The target is a calcium-binding protein from Gammaproteobacteria incertae sedis, possibly a single domain of it: MAAKFTAKYLDKLIEAATTDAYIESEQVSGFFSLIEDNLVVPFKTRVLGQLVTVTGIDITESDQIVAICTFGKTAQAIPVLDLPMSAPFPEGAEWVAAYRRWCGS

The starting binder is a nanobody of 116 residues, numbered sequentially rather than by an antibody scheme: QVQLQESGGGLVQAGGSLRLSCAASGNTSSISSMGWYRQAPGKEREFVAGILFGVINYADSVKGRFTISRDNAKNTVYLQMNSLKPEDTAVYYCAALDRGSDFLYWGQGTQVTVSS

Backbone model:
Amino acid sequence: MAAKFTAKYLDKLIEAATTDAYIESEQVSGFFSLIEDNLVVPFKTRVLGQLVTVTGIDITESDQIVAICTFGKTAQAIPVLDLPMSAPFPEGAEWVAAYRRWCGS
Amino acid sequence: QVQLQESGGGLVQAGGSLRLSCAASGNTSSISSMGWYRQAPGKEREFVAGILFGVINYADSVKGRFTISRDNAKNTVYLQMNSLKPEDTAVYYCAALDRGSDFLYWGQGTQVTVSS
């Protein structure tokens, strides 16, 4: 996915997501709250070339933010960082981009 | 709990062929889906071919030239790459999806270099 947002903008989002969070698990919870509040579901994306629908966002016991993806009768949790995002981008995609930058930096 | 090992990469002239293999090991009984992505230097990782819950998909850039297949008994996915072009030069990564888990597993990658 090509970058849609400036590093400066994403750094502001990172600061907002990690405000008053002093350890990594609190920081991940901050990102989860903002993604859950702002990322508009449902939206479609492709996994292994197949069009799937993202219907929700969750966080696991191991502090991994996951997308709930559906295809036919199957639902699967997939780490949000492994979820390719392409146009048209869902509203709130900037928070996933900020999370990706925080994890990859 | 699942490990993916790619093999079959190398140097080949344009117009040539290569066959990639990706063997899954470990706790493989719940692997529902496997496929291939690639990443050229300075570019984002892109989808190549995949089998998601039994449905085969190809990227437009490889349709008609690449064929994906899977041997479920061996937990191995193959990518037959024909009519190779310099644009196919990349590190090819295997990916697998576990039906009951939170993870998309990745292999370490195998280099494919297509020379003119």

The target site lay mostly on strands, which supplied V47, Q50, V52, Q64, F71, T74, Q76, A77, I78 and P79, with L48 and G49 in a loop and D82 in a helix. Nothing was measured experimentally: all structures and binding effects are computational predictions.

Each candidate carried substitutions in the binder and was compared with the template, the best design up to that point. The first template was the starting nanobody, which could not be placed reliably on the target.

The first candidate, L52→R with F53→I in CDR2, was predicted to diminish binding. It exchanged a hydrophobic side chain for a charged one and removed an aromatic ring. Neither it nor the template had a dependable binding mode, so contacts could not explain the difference.

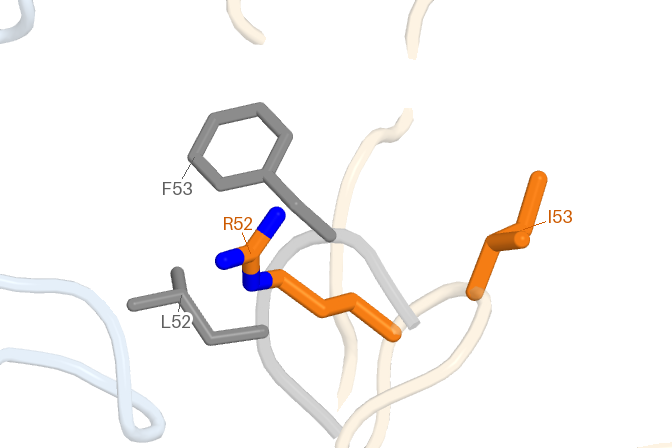
L52→R and F53→I, with the old binder overlaid on the new pose; close-ups show old side chains in gray, new ones in orange and target residues in blue, though none is near enough here. Dashes in these pictures mark polar contacts in a single prediction; the description keeps to bonds found in a majority of the models.

Pairing L52→N with L97→F in CDR3 was computed to be unfavorable. Position 52 became polar and position 97 bulkier, but the placement stayed uncertain and offered no structural explanation.

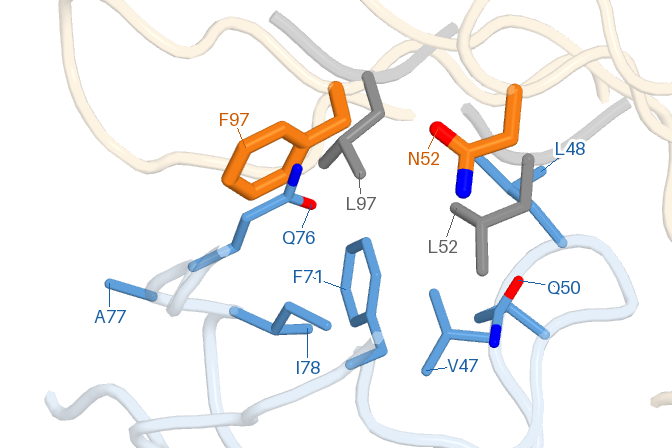
L52→N and L97→F with target V47, L48, Q50, F71, Q76 and I78.

With F53→Y in CDR2 and L104→M in CDR3, predicted binding was improved, and a credible pose emerged. Y53 rested against target T74 and hydrogen-bonded to Q76, while M104 lay against target D82. Tyrosine keeps the ring of phenylalanine and adds a hydroxyl, a plausible fit for these polar neighbors, although the gain belonged to the pair. This candidate became the template.

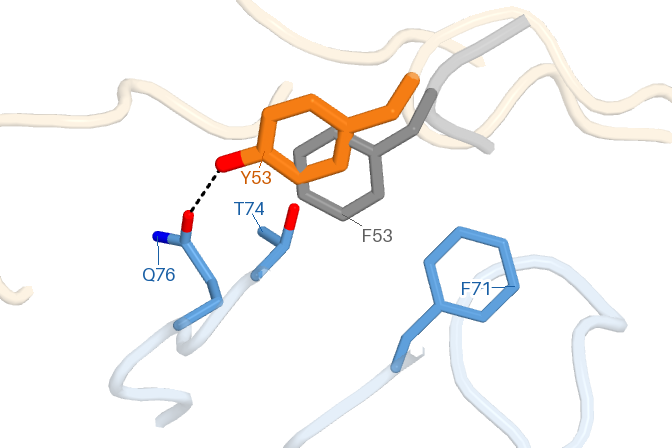
F53→Y with target F71, T74 and Q76.

The CDR3 substitutions D102→S and F103→Y were predicted to boost binding. D102 had leaned on target T60, whereas the smaller, uncharged serine only grazed T60, Q64, V66, A77 and P79. Either ring at 103 contacted target Q64. Removing a charge from partly hydrophobic surroundings may have helped, though the contacts showed no obvious gain. Both substitutions were carried forward.

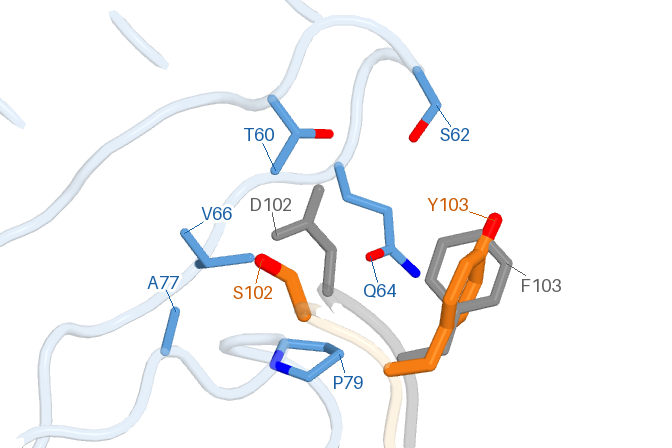
D102→S and F103→Y with target T60, Q64, V66, A77 and P79.

Combining L52→F with R99→S in CDR3 reduced predicted binding. L52 had nestled against target L48, Q50 and F71, and phenylalanine extended this to V47 and V52. Position 99 remained at the fringe of target Q76. Elsewhere, binder V55 left target F71, and the backbone hydrogen bonds from binder D98 and S101 to Q76 disappeared. Those losses may have outweighed the broader hydrophobic contact.

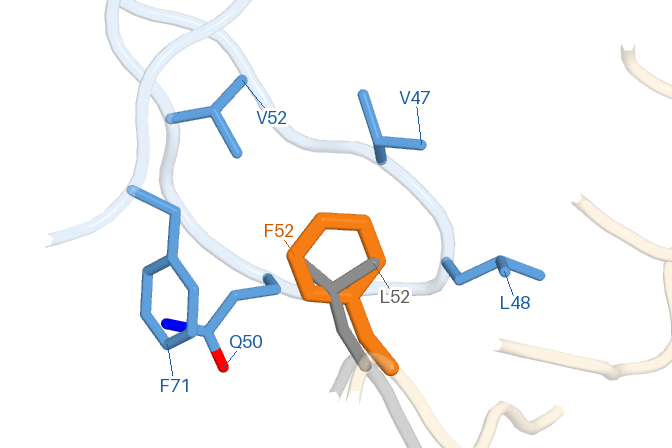
L52→F with target V47, L48, Q50, V52 and F71.

M34→V in CDR1, again with R99→S, was computed to be unfavorable. Both positions stayed marginal, 34 near target L48 and 99 near Q76. Once more D98 and S101 lost their backbone bonds to Q76, and binder Y103 also left target Q64. The recurrence suggested that, in this template, R99 helped CDR3 hold its shape.

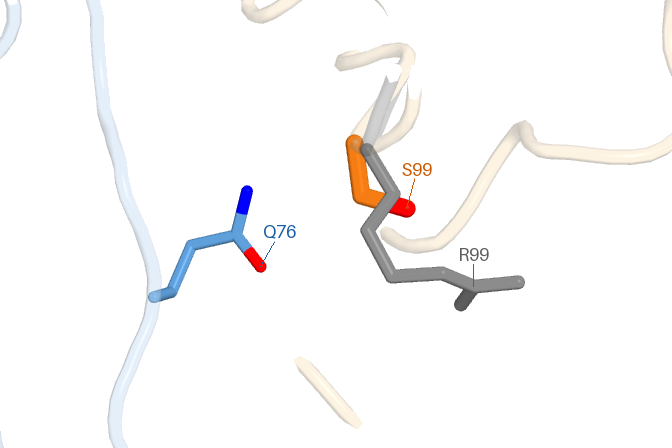
R99→S with target Q76, the old binder overlaid on the new pose.

L97→E together with S102→Y was predicted to diminish binding greatly. The nanobody adopted a different pose. L97 had lain against target I78, but glutamate instead contacted L48 and hydrogen-bonded to its backbone. Y102 reached target P84 and M85, bonding to the M85 backbone. A charge beside I78, a large ring at 102, or both probably made the earlier arrangement untenable, and the new bonds did not compensate.

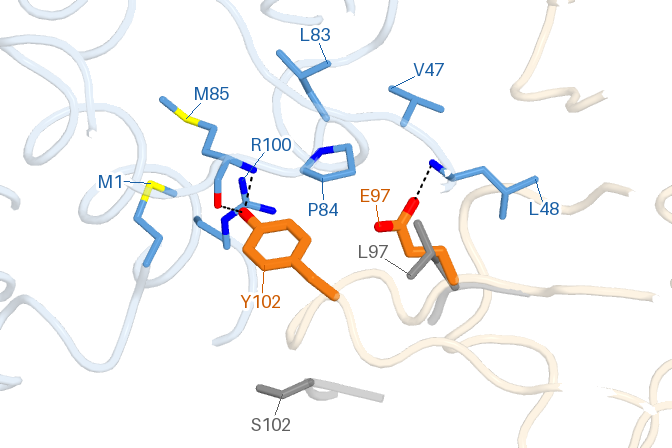
L97→E and S102→Y with target V47, L48, P84 and M85, the old binder overlaid on the new pose.

For S33→R in CDR1 with R99→G, predicted binding was sharply reduced, and no reliable pose remained. S33 had only skimmed target L48, as R99 had Q76. Arginine may have been too large and charged beside the leucine, and glycine may have loosened CDR3.

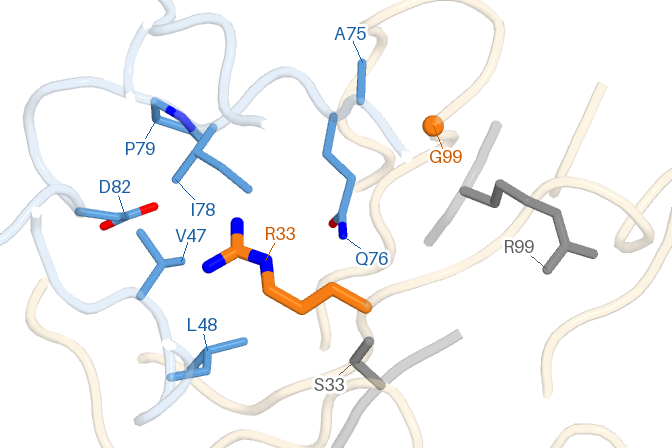
S33→R and R99→G with target V47, L48, Q76, I78 and D82.

L52→S with R99→K was computed to be strongly unfavorable, leaving the nanobody without a defined position. Lysine preserved the charge near target Q76, whereas serine removed most of the hydrophobic side chain that had met L48, Q50 and F71. The more drastic change at 52 was the likelier cause, though it was not isolated.

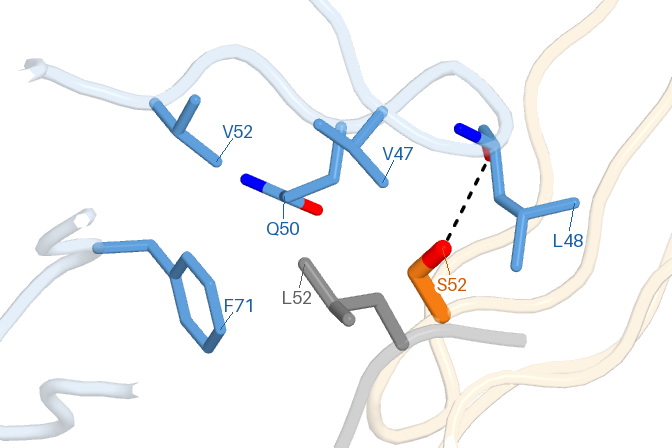
L52→S with target V47, L48, Q50, V52 and F71.

When M34→V and L52→F were combined, predicted binding was essentially unchanged, and the template was kept. F52 again added target V47 and V52, V34 stayed peripheral to L48, and binder Y103 lost its contact with Q64. A larger hydrophobic residue at 52 thus seemed tolerated. The result also pointed to R99→S as the liability when it had accompanied each of these substitutions.

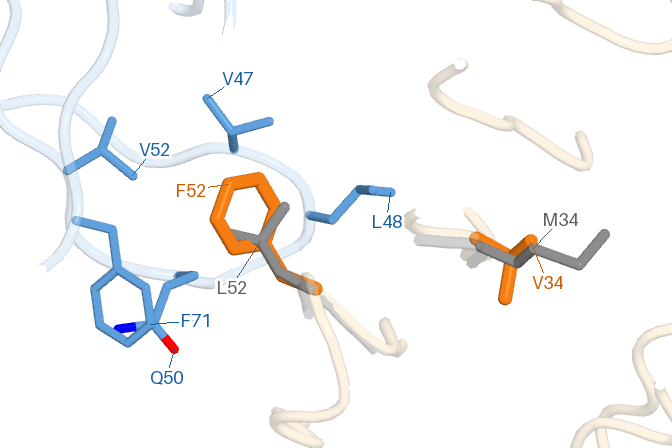
L52→F and M34→V with target V47, L48, Q50, V52 and F71.

The triple substitution L52→A, Y53→F and S102→D was predicted to diminish binding. Alanine gave up target F71 and merely brushed V47, L48 and Q50. F53 lay against F71 and T74 but, lacking the hydroxyl, lost the bond to Q76, and the backbone bond from binder S101 to Q76 went too. New contacts of D102 with target A77 and binder V55 with target Q50 apparently did not make up for this.

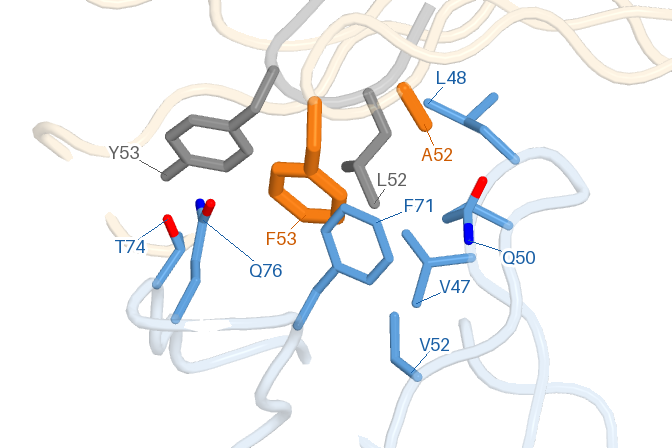
Y53→F and L52→A with target L48, Q50, F71, T74 and Q76.

G50→S in CDR2 with S101→T in CDR3 greatly reduced predicted binding, and the pose became indeterminate. Binder G50 had sat just within reach of target L48, and S101 had made a backbone bond to Q76. Adding a side chain at 50 may have caused crowding, or the branched threonine may have distorted the loop.

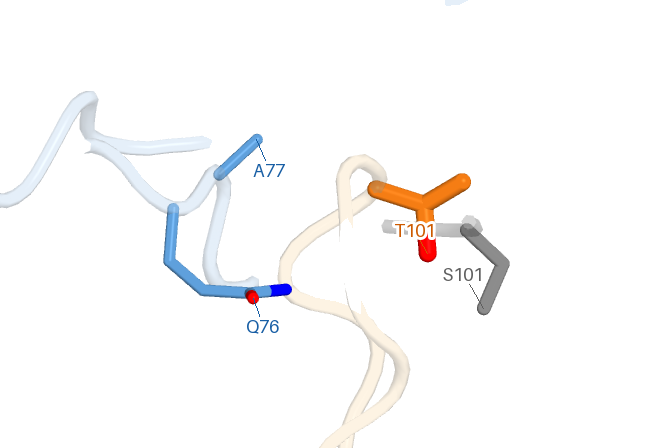
S101→T with target Q76 and A77, the variant overlaid on the template's pose.

The pair N57→T in CDR2 and M104→S was computed to be highly unfavorable, with no trustworthy placement. N57 had contacted target G49 and hydrogen-bonded to Q50, while M104 spanned target L48 and D82. Both replacements were shorter and may have failed to reach those partners.

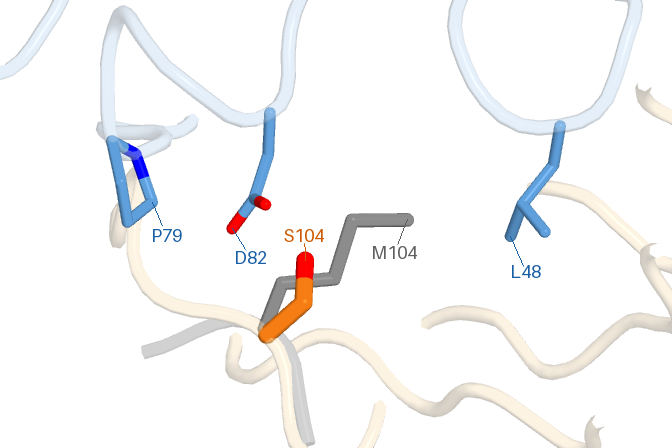
M104→S with target L48, P79 and D82, the variant overlaid on the template's pose.

S32→N in CDR1, with A95→R and R99→S in CDR3, was predicted to boost binding. Alanine had scarcely reached target L48, but arginine lay along it and formed a salt bridge with D82. A long aliphatic stem ending in a positive charge suits a leucine next to an aspartate. N32 had no stable contact, where serine had grazed target Q76, and S99 now made a backbone bond to Q76.

Elsewhere, L52 gained target V47, and S102 bonded to the backbone of target A77. Binder Y37 lost its bond to the L48 backbone, V55 left F71, and D98 lost its backbone bond to Q76. The salt bridge was a plausible source of the gain, but no variant isolated it. All three substitutions entered the template, including R99→S, whose effect seemed to depend on context.

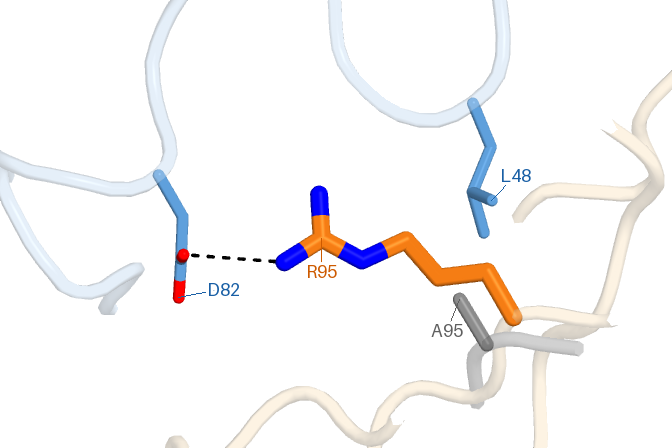
A95→R with target L48 and D82.

With G50→W, R95→N and S102→W, predicted binding was severely reduced and the pose could no longer be established. Asparagine could not supply the salt bridge to target D82, while bulky tryptophans replaced small residues beside target L48 and A77. Any of these could have been responsible.

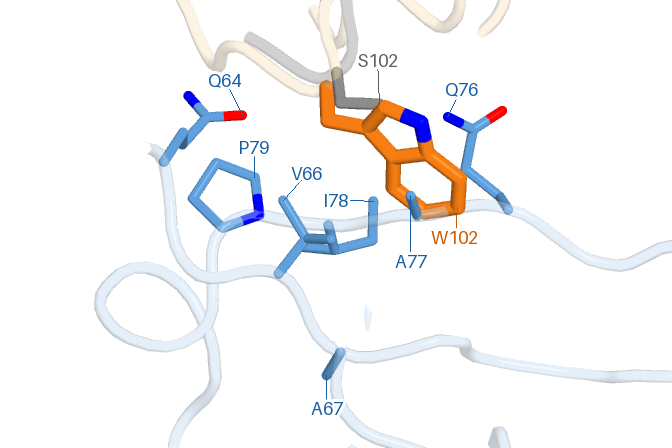
S102→W with target Q64, V66, Q76, A77 and P79, the variant overlaid on the template's pose.

R95→Y with S102→I was predicted to diminish binding substantially, and gave no convincing complex. Tyrosine lacked the charge that had paired with target D82, and isoleucine lacked a hydroxyl to offer the A77 backbone. Added hydrophobic surface was apparently no replacement.

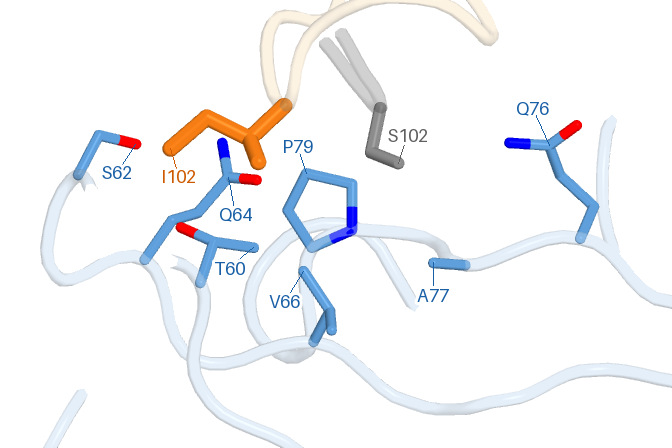
S102→I with target T60, Q64, V66, A77 and P79, the variant overlaid on the template's pose.

G50→N, S99→G and Y103→L together were computed to be very unfavorable, with the binding mode unresolved. G50 and Y103 had been only lightly involved with target L48 and Q64, respectively, and S99 had bonded to Q76 through its backbone. Glycine retains those backbone atoms, so extra loop flexibility or crowding at 50 seemed likelier than a direct loss of that bond.

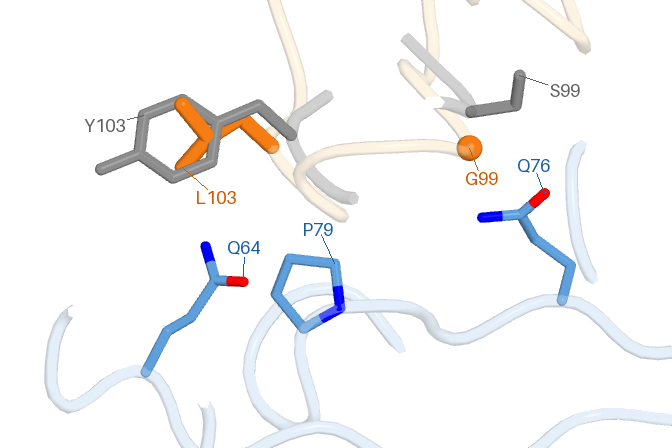
S99→G and Y103→L with target Q64, Q76 and P79, the variant overlaid on the template's pose.

S33→N with S102→R left predicted binding much reduced and the placement unreliable. S33 had been at the edge of target L48, while S102 had fitted against A77 and bonded to its backbone. Both positions grew larger, and arginine in particular may not have fitted the serine's space.

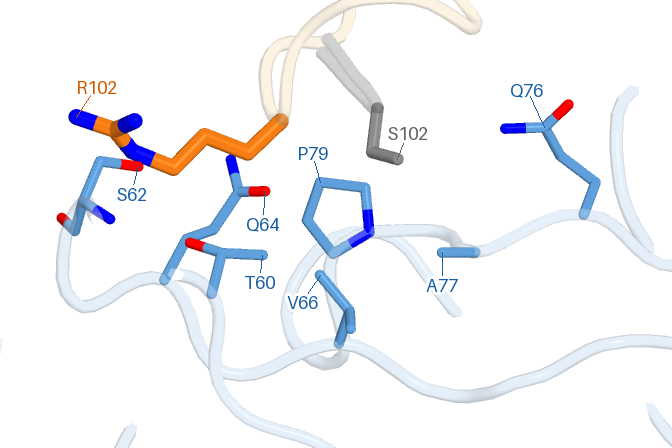
S102→R with target T60, Q64, V66, A77 and P79, the variant overlaid on the template's pose.

I51→R in CDR2 with S102→L was predicted to diminish binding greatly, again without a dependable pose. I51 had made only slight contact with target L48, so arginine may have disturbed the nanobody's own packing. Leucine added bulk and removed the hydroxyl beside target A77.

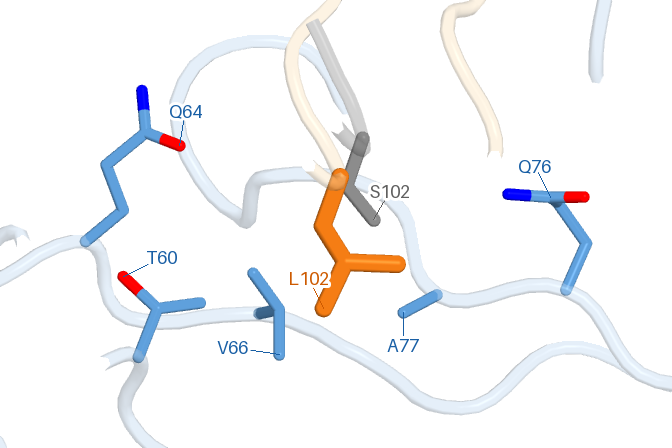
S102→L with target T60, Q64, V66, Q76 and A77.

The best design overall carried S32→N, F53→Y, A95→R, R99→S, D102→S, F103→Y and L104→M. Its predicted binding was greatly improved over the start, although the modelled interface was only moderately certain. Its sequence was: QVQLQESGGGLVQAGGSLRLSCAASGNTSSINSMGWYRQAPGKEREFVAGILYGVINYADSVKGRFTISRDNAKNTVYLQMNSLKPEDTAVYYCRALDSGSSYMYWGQGTQVTVSS

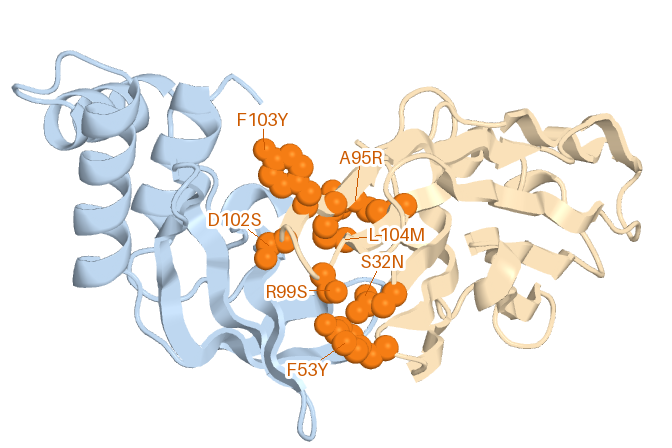
The final complex, with the target in pale blue, the binder in pale orange and side chains differing from the start as orange spheres.

The predictions favored a binder that surrounded target L48 with nonpolar surface, supplied by framework F47, L52, M104 and the stem of R95. Position 52 suited leucine or phenylalanine, which also reached target V47, Q50 and F71. Hydrophobic L97 and M104 covered target I78.

Around this patch, the predictions favored well-placed polar groups: the positive charge of R95 at target D82, N57 at target Q50, and Y53 and the S99 backbone at target Q76, with the Y53 ring against F71 and T74. Position 102 did best as a small, uncharged serine bonding to the target A77 backbone.

The predictions argued against small or polar residues at 52, a charge at 97, bulk at 102, larger residues at binder 33 and 50, glycine at 99, shorter side chains at 57 and 104, and loss of the charge at 95. Because substitutions always came in groups, these preferences remained inferences from recurring patterns and modelled contacts.